# Side-chain substitutions in a minibinder against a winged helix-turn-helix regulator

The starting design was an 88-residue helical minibinder set against a winged helix-turn-helix transcriptional regulator from Methanomicrobiaceae. All structures and effects described here were computed, not measured.

Target: MVKKEKQALPEGALETVEESGGISEIYRALPEEETAILLKDIYHACSDIYRIKILFMLTKQPLCVCIIREVLDISDSRLSYHLKILQKAGLISGTSKGTWIIYELTKKGRFFSDLNIKISGKV

Starting binder: DEDDMTEEELEEELEEVLAEMKAMLKDNPQLFDIIVDLLNEIEDPSERLEMASLAAMMLAVQNGESGAIINRFGKMYNRAERRSRRKQ

Predicted starting complex, target first:
Amino acid sequence: MVKKEKQALPEGALETVEESGGISEIYRALPEEETAILLKDIYHACSDIYRIKILFMLTKQPLCVCIIREVLDISDSRLSYHLKILQKAGLISGTSKGTWIIYELTKKGRFFSDLNIKISGKV
Amino acid sequence: DEDDMTEEELEEELEEVLAEMKAMLKDNPQLFDIIVDLLNEIEDPSERLEMASLAAMMLAVQNGESGAIINRFGKMYNRAERRSRRKQ
């Protein structure tokens, strides 16, 4: 494996951040790992038209995966991909009912979906 | 335990969060009003603080606030989320 070598800073680079308290303040001001992961998962979940449509449909009622697939007109594998992303972000949850999986919004998912509806209705 | 908050403490934190959100949304008071309306639909104080903290964290990111501010809202969210989950 290639050895890692830490590169020295260009001359004058540290001076560019002195008024903000230097590199130490930049590092201290970063979001903590847990916070960054939470933000990443939410933004990733909301950055796709199909996932926005899924959230929108679920504001009306819980739906089986078969209905969601029919409305979106996408493959099973593509739908599963989107549902996993929404579930990882904590926006939806699935419950088995016989051979069916029924998806519904979580509390977090309802809050953001209702917000998006109100913003969209004002355009 | 540190995660257990009195109703007075929950209301106090919510007021602080709402004041900060209002400041971040001073140029978009209509959006602030929408957020407040949605929060008022939530009956449980812990769940209300949970959602308010999450909304404030995301607004802080969009507004370019410091990581310290973002982290503070994130910690508020995590505490409130744990409290709300216990009530399910």

Binder helix 2 lay along the target helix carrying Phe111, Leu115 and Lys118. Helix 3 covered a largely hydrophobic patch including target Leu39, Ile42, Tyr43 and Phe112, while helix 4 reached the target loop around Pro31 and Glu32. Each mutant was made from the current lead, initially this design, and compared with it.

## Leu31Tyr

Leu31Tyr was predicted to be neutral. Both side chains rested against target Ile119, so the aromatic ring found no new partner. The starting design remained the lead.

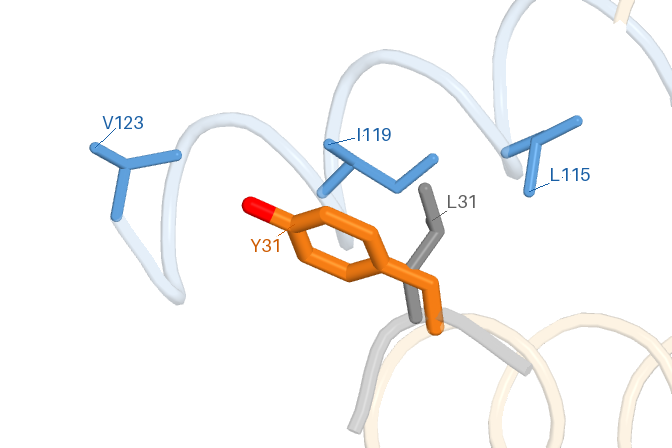
Leu31Tyr beside target Leu115, Ile119 and Val123, with the old side chain gray, the new one orange and target residues blue. Here and below, any dashes link polar atoms that lie close in one sampled model; the text counts only contacts that most of the models share.

## Leu38Thr and Glu47Asp

This double mutant was a better predicted binder and became the current lead. In helix 2, the smaller Thr38 stayed against target Phe111, Asp114 and Leu115 but no longer reached Lys118. In helix 3, Asp47 preserved the salt bridge to target Lys107. Binder Glu41 and Glu50 gained salt bridges to target Lys118 and Lys107, respectively. Better charge pairing may explain the gain, though neither substitution was tested alone.

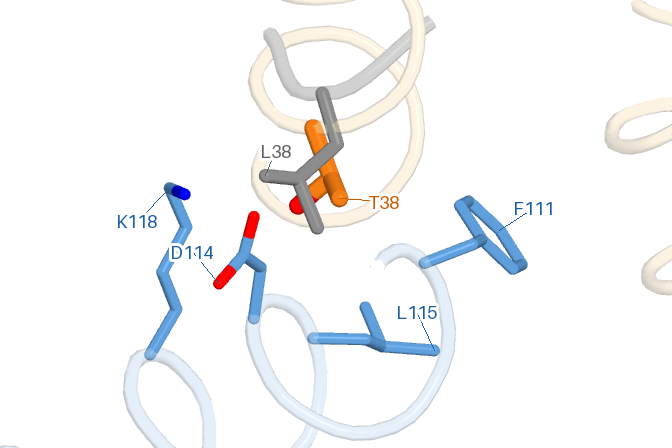
Leu38Thr with target Phe111, Asp114, Leu115 and Lys118.

## Val61Asp

Val61Asp was predicted to boost binding and was carried forward. The helix 3 valine had contacted only target Leu39 in the current lead. Aspartate kept that contact and also met target Tyr43, forming a hydrogen bond. A carboxylate is a good acceptor for a tyrosine hydroxyl, which probably explains its advantage here.

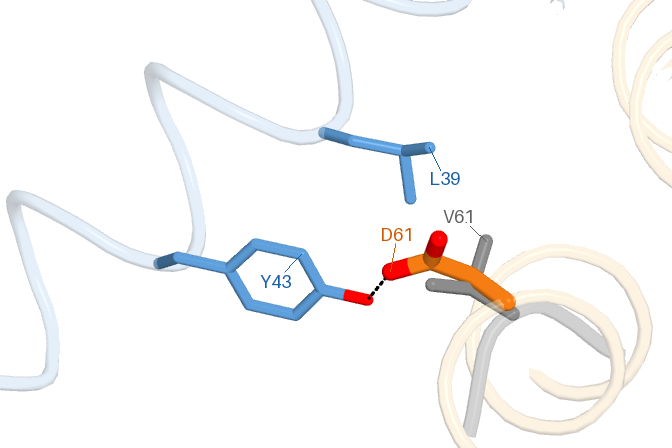
Val61Asp with target Leu39 and Tyr43.

## Leu39Ala, Glu41Gln and Lys75Glu

This mutant ranked far worse and was dropped. It could not be placed reliably on the target, leaving only the old contacts as clues. Binder Leu39 had leaned on target Phe111, while Glu41 and Lys75 had formed salt bridges with target Lys118 and Glu32. Shrinking a hydrophobic side chain, removing a charge and reversing another could each have contributed.

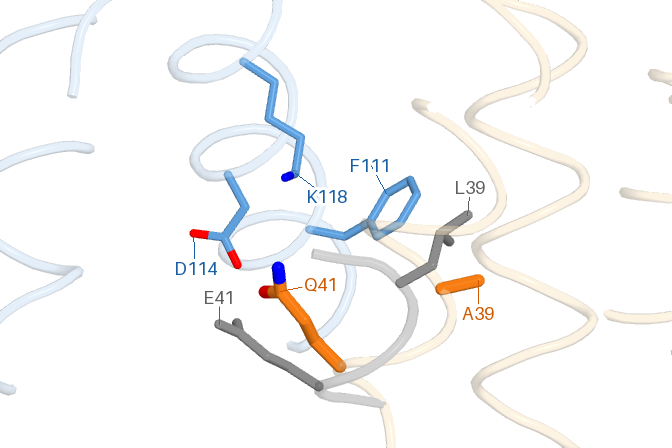
Glu41Gln and Leu39Ala with target Phe111, Asp114 and Lys118.

## Met57Gln, Gly67Ala and Ile70Val

Together these substitutions were predicted to diminish binding, and the lead was unchanged. Binder Met57 had spanned target Thr35, Leu38 and Leu39, whereas the polar glutamine reached only Leu39. Ala67 traded a backbone hydrogen bond with target Ala29 for contacts along target residues 29–31, and position 70 remained peripheral. Binder Asn71 and Asn78 also lost hydrogen bonds. Poorer hydrophobic coverage at position 57 was a plausible cause, but was not isolated.

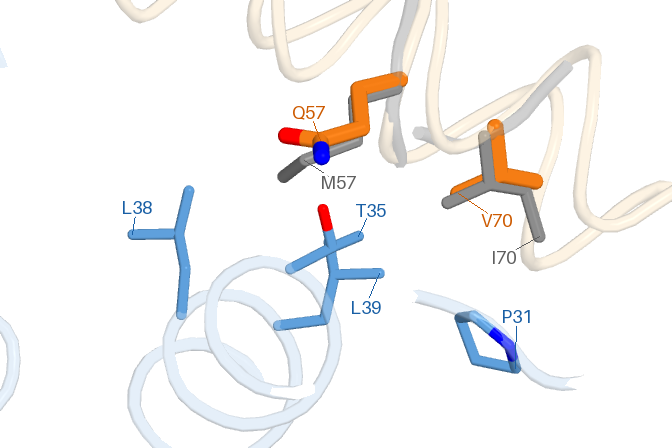
Met57Gln and Ile70Val with target Pro31, Thr35, Leu38 and Leu39.

## Glu41Pro, Met57Leu and Ser84Gly

The mutant ranked level with the current lead and was not adopted. Leu57 retained methionine's partners, consistent with a preference for a nonpolar side chain there. Pro41 gave up the salt bridge to target Lys118 but also removed a negative charge near target Asp114, effects that may have cancelled. Position 84 only grazed target Lys107 in either form.

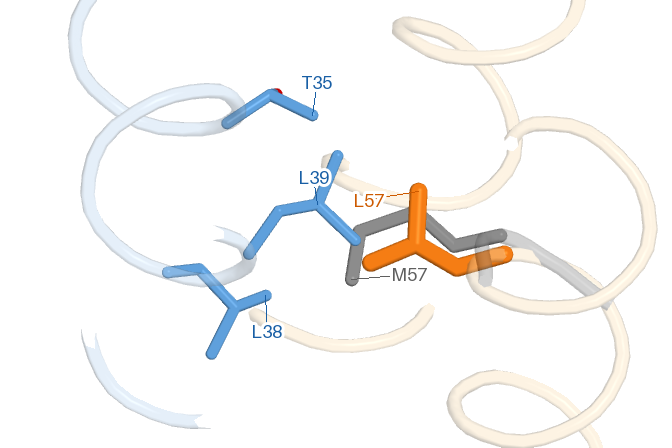
Met57Leu with target Thr35, Leu38 and Leu39.

## Thr38Arg and Asp61Glu

This pair gave a much poorer predicted binder and was discarded. Arg38 formed a salt bridge with target Asp114, but lost threonine's contact with target Leu115 and brought positive charge close to target Lys118. Binder Ile34 also lost contact with target Ile119 and Lys122. Because Glu61 kept aspartate's interactions, the long, charged arginine was the likelier cause.

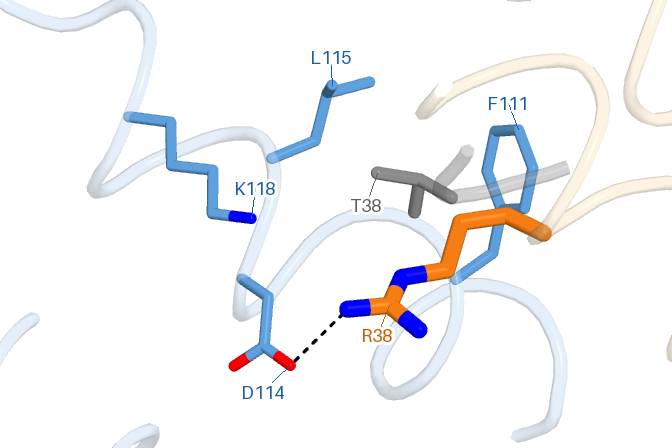
Thr38Arg with target Phe111, Asp114, Leu115 and Lys118.

## Asp37Glu, Asn71Asp and Asn78Met

The triple mutant ranked better and took over as the current lead. The longer Glu37 settled against target Lys118, which aspartate had only brushed. In helix 4, Asp71 kept asparagine's hydrogen bonds to target Thr35 and the Glu32 backbone, despite adding like charge near Glu32. Met78 replaced a hydrogen bond to target Glu34 with nonpolar contact. Closer packing may have helped, but the individual contributions were unresolved.

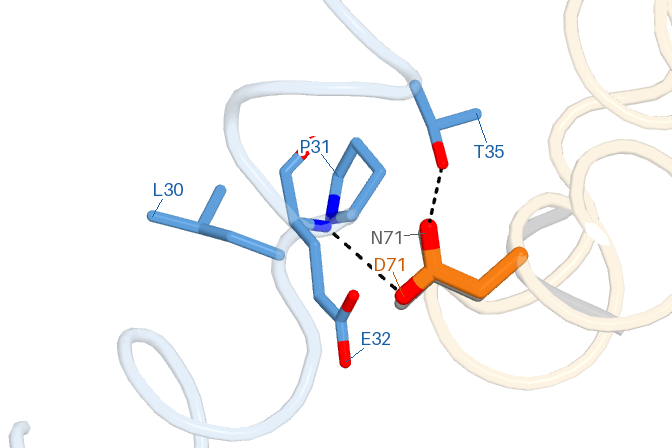
Asn71Asp with target Leu30, Pro31, Glu32 and Thr35.

## Glu37Gln, Asp47Tyr and Gln62Met

This combination was predicted to be deleterious and was not kept. Tyr47 exchanged the salt bridge with target Lys107 for a hydrogen bond to its backbone. Gln37 still touched target Lys118 but carried no charge, and position 62 stayed at the fringe of target Tyr43. Removing acids beside these lysines was the most apparent explanation.

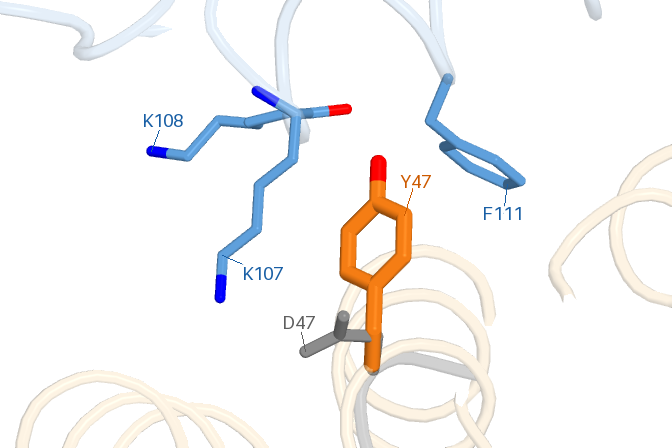
Asp47Tyr with target Lys107, Lys108 and Phe111.

## Ser66Ile

Ser66Ile alone was predicted to diminish binding sharply and was rejected. The serine, in the loop before helix 4, had only skimmed target Ala29, and the mutant yielded no dependable binding arrangement. So slight a contact did not explain the loss. A bulky, branched side chain may have crowded the target or distorted the loop.

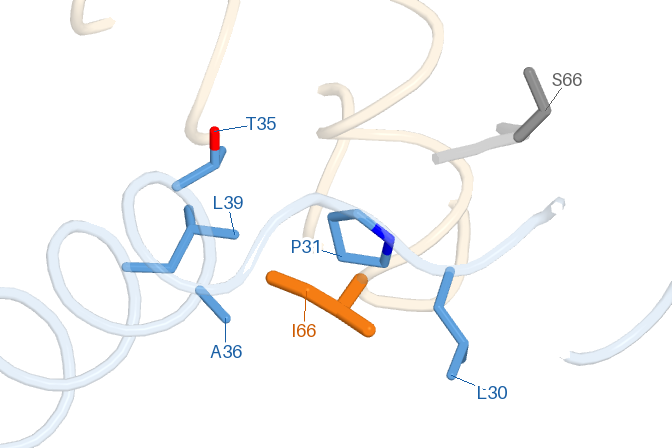
Ser66Ile laid onto the earlier design's pose, with target Leu30, Pro31, Thr35, Ala36 and Leu39.

## Leu31Trp, Asp61Trp and Gln62Tyr

These aromatic substitutions made a far poorer predicted binder, so the current lead stood. Trp61 lay against target Pro31 and Leu39 but lost Tyr43 and its hydrogen bond. Trp31 simply kept the contact with target Ile119, and Tyr62 found no lasting partner. The change at position 61 was the leading suspect, given aspartate's earlier predicted benefit.

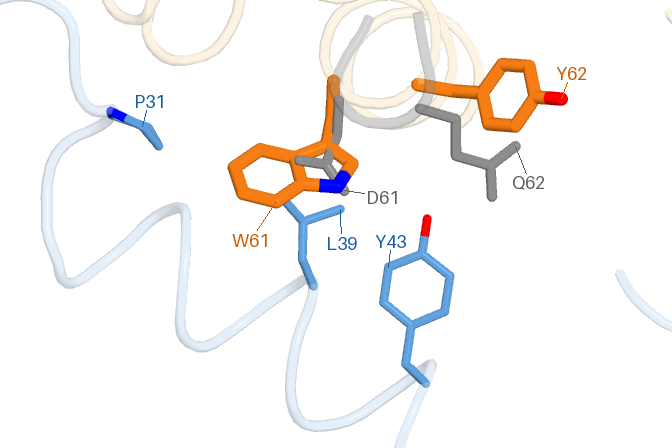
Asp61Trp and Gln62Tyr with target Pro31, Leu39 and Tyr43.

## Glu16Gln, Gly67Ala and Ala80Met

The predicted effect was neutral, and none of these was retained. Positions 16 and 80 did not engage the target before or after. At the start of helix 4, Ala67 lost the backbone hydrogen bond to target Ala29 but met Leu30 and Pro31, apparently an even trade.

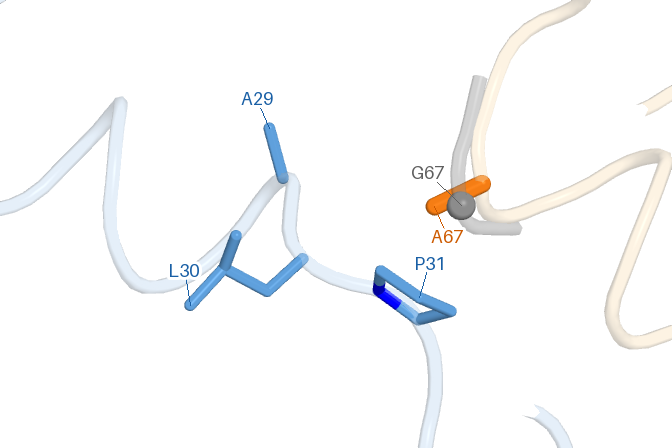
Gly67Ala with target Ala29, Leu30 and Pro31.

## Thr38Trp, Asp71Lys and Lys75Arg

This mutant ranked far below the current lead and was set aside. Its position on the target was uncertain, so new contacts could not be assigned. Tryptophan may have been too large for threonine's place against target Phe111 and Leu115. Lys71 could not have accepted hydrogen bonds as aspartate can, whereas Arg75 at least conserved the charge that had paired with target Glu32.

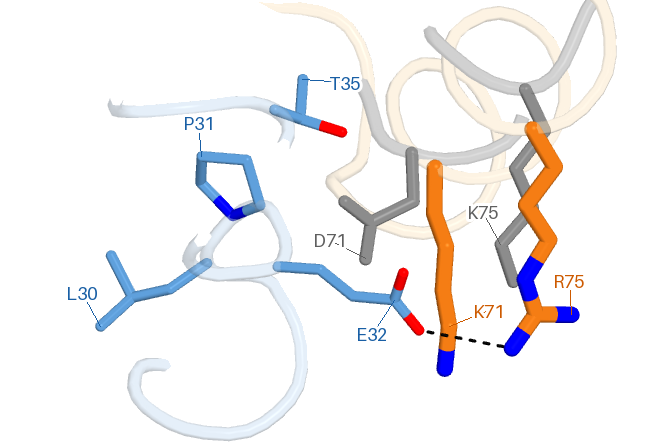
Asp71Lys and Lys75Arg with target Leu30, Pro31, Glu32 and Thr35.

## Glu11Arg

Glu11Arg left predicted binding essentially unchanged and was not adopted. Neither side chain at this helix 1 position made sustained contact with the target, which probably made the charge reversal harmless.

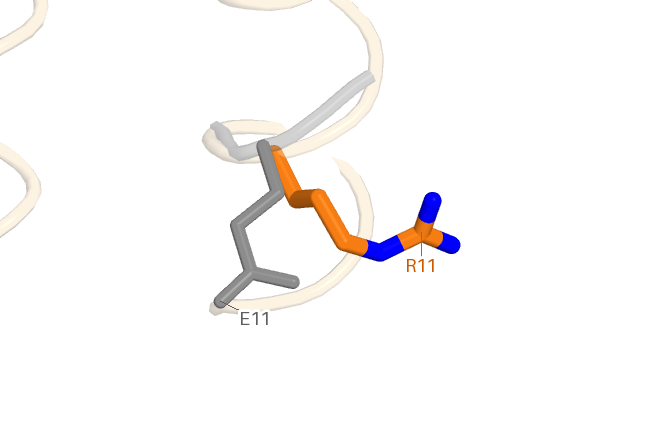
Glu11Arg, with no target residue close enough to be drawn.

## Lys87Arg

Lys87Arg ranked about the same as the current lead, which was retained. The substitution conserved a positive charge near the binder's C-terminus, where neither residue engaged the target.

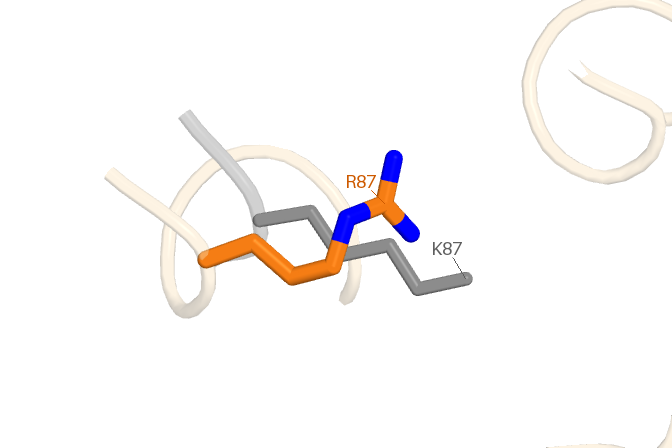
Lys87Arg, with no target residue near enough to show.

## Thr38Val

Thr38Val was predicted to be neutral and was not carried forward. Valine kept the contacts with target Phe111 and Leu115 and added Asp114 and Lys118, while binder Glu37 gained a salt bridge to that lysine. Since valine and threonine have similar shapes, compactness appeared to matter more here than the hydroxyl.

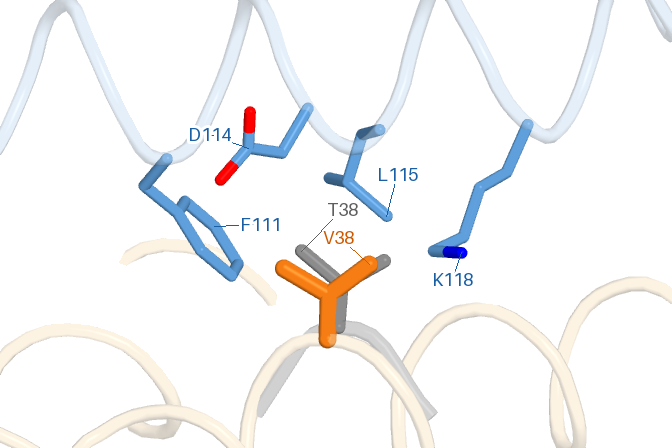
Thr38Val with target Phe111, Asp114, Leu115 and Lys118.

## Met58Val and Gly67Ala

This mutant was neither a better nor a poorer predicted binder, and the lead stayed. Binder Met58 had nestled against target Ile42, Tyr43 and Phe112, which the shorter valine scarcely reached. Ala67 again swapped the hydrogen bond to target Ala29 for contact with Leu30 and Pro31. The contacts did not explain why the looser packing was tolerated.

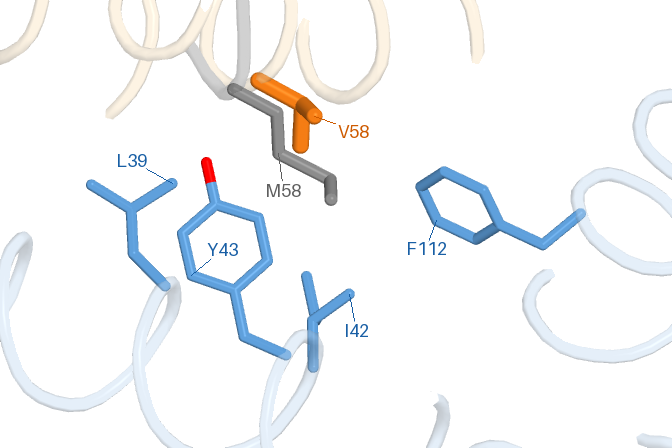
Met58Val with target Leu39, Ile42, Tyr43 and Phe112.

## The final design and what the target favors

The best design combined Asp37Glu, Leu38Thr, Glu47Asp, Val61Asp, Asn71Asp and Asn78Met. It ranked far better than the start, and its interface was predicted with confidence.

Final binder: DEDDMTEEELEEELEEVLAEMKAMLKDNPQLFDIIVETLNEIEDPSDRLEMASLAAMMLADQNGESGAIIDRFGKMYMRAERRSRRKQ

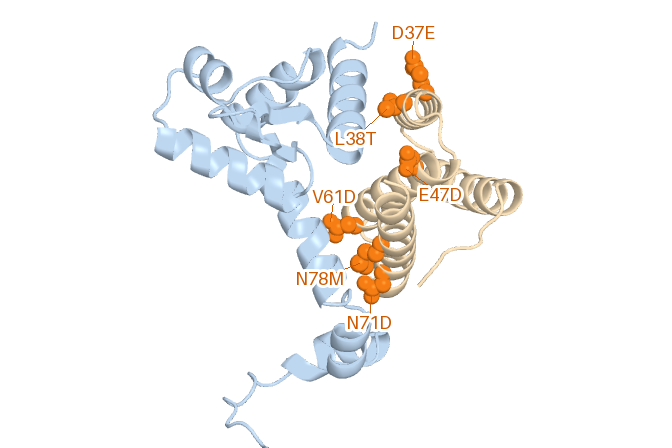
The final complex, with the target pale blue, the binder pale orange and side chains that differ from the start as orange spheres.

The predictions favored a hydrophobic center with polar partners around it. Binder Leu39, Met51, Leu54, Ala55 and Met58 covered target Ile42, Phe111 and Phe112, while Leu31 and Ile34 met target Ile119, although few of these were tested individually. Position 57 appeared to suit methionine or leucine, and position 38 a compact threonine or valine.

The clearest single gain came from aspartate at position 61, hydrogen bonded to target Tyr43. Evidence from combined substitutions also favored acids at positions 37 and 47, facing target Lys118 and Lys107. The best design further kept a hydrogen-bond acceptor at 71 near target Thr35 and a positive charge at 75 opposite target Glu32.

The predictions argued against isoleucine at loop position 66 and, less directly, against large residues at 38, tryptophan at 61, glutamine at 57 and charge reversals at 71 or 75. Substitutions away from the interface offered no predicted benefit.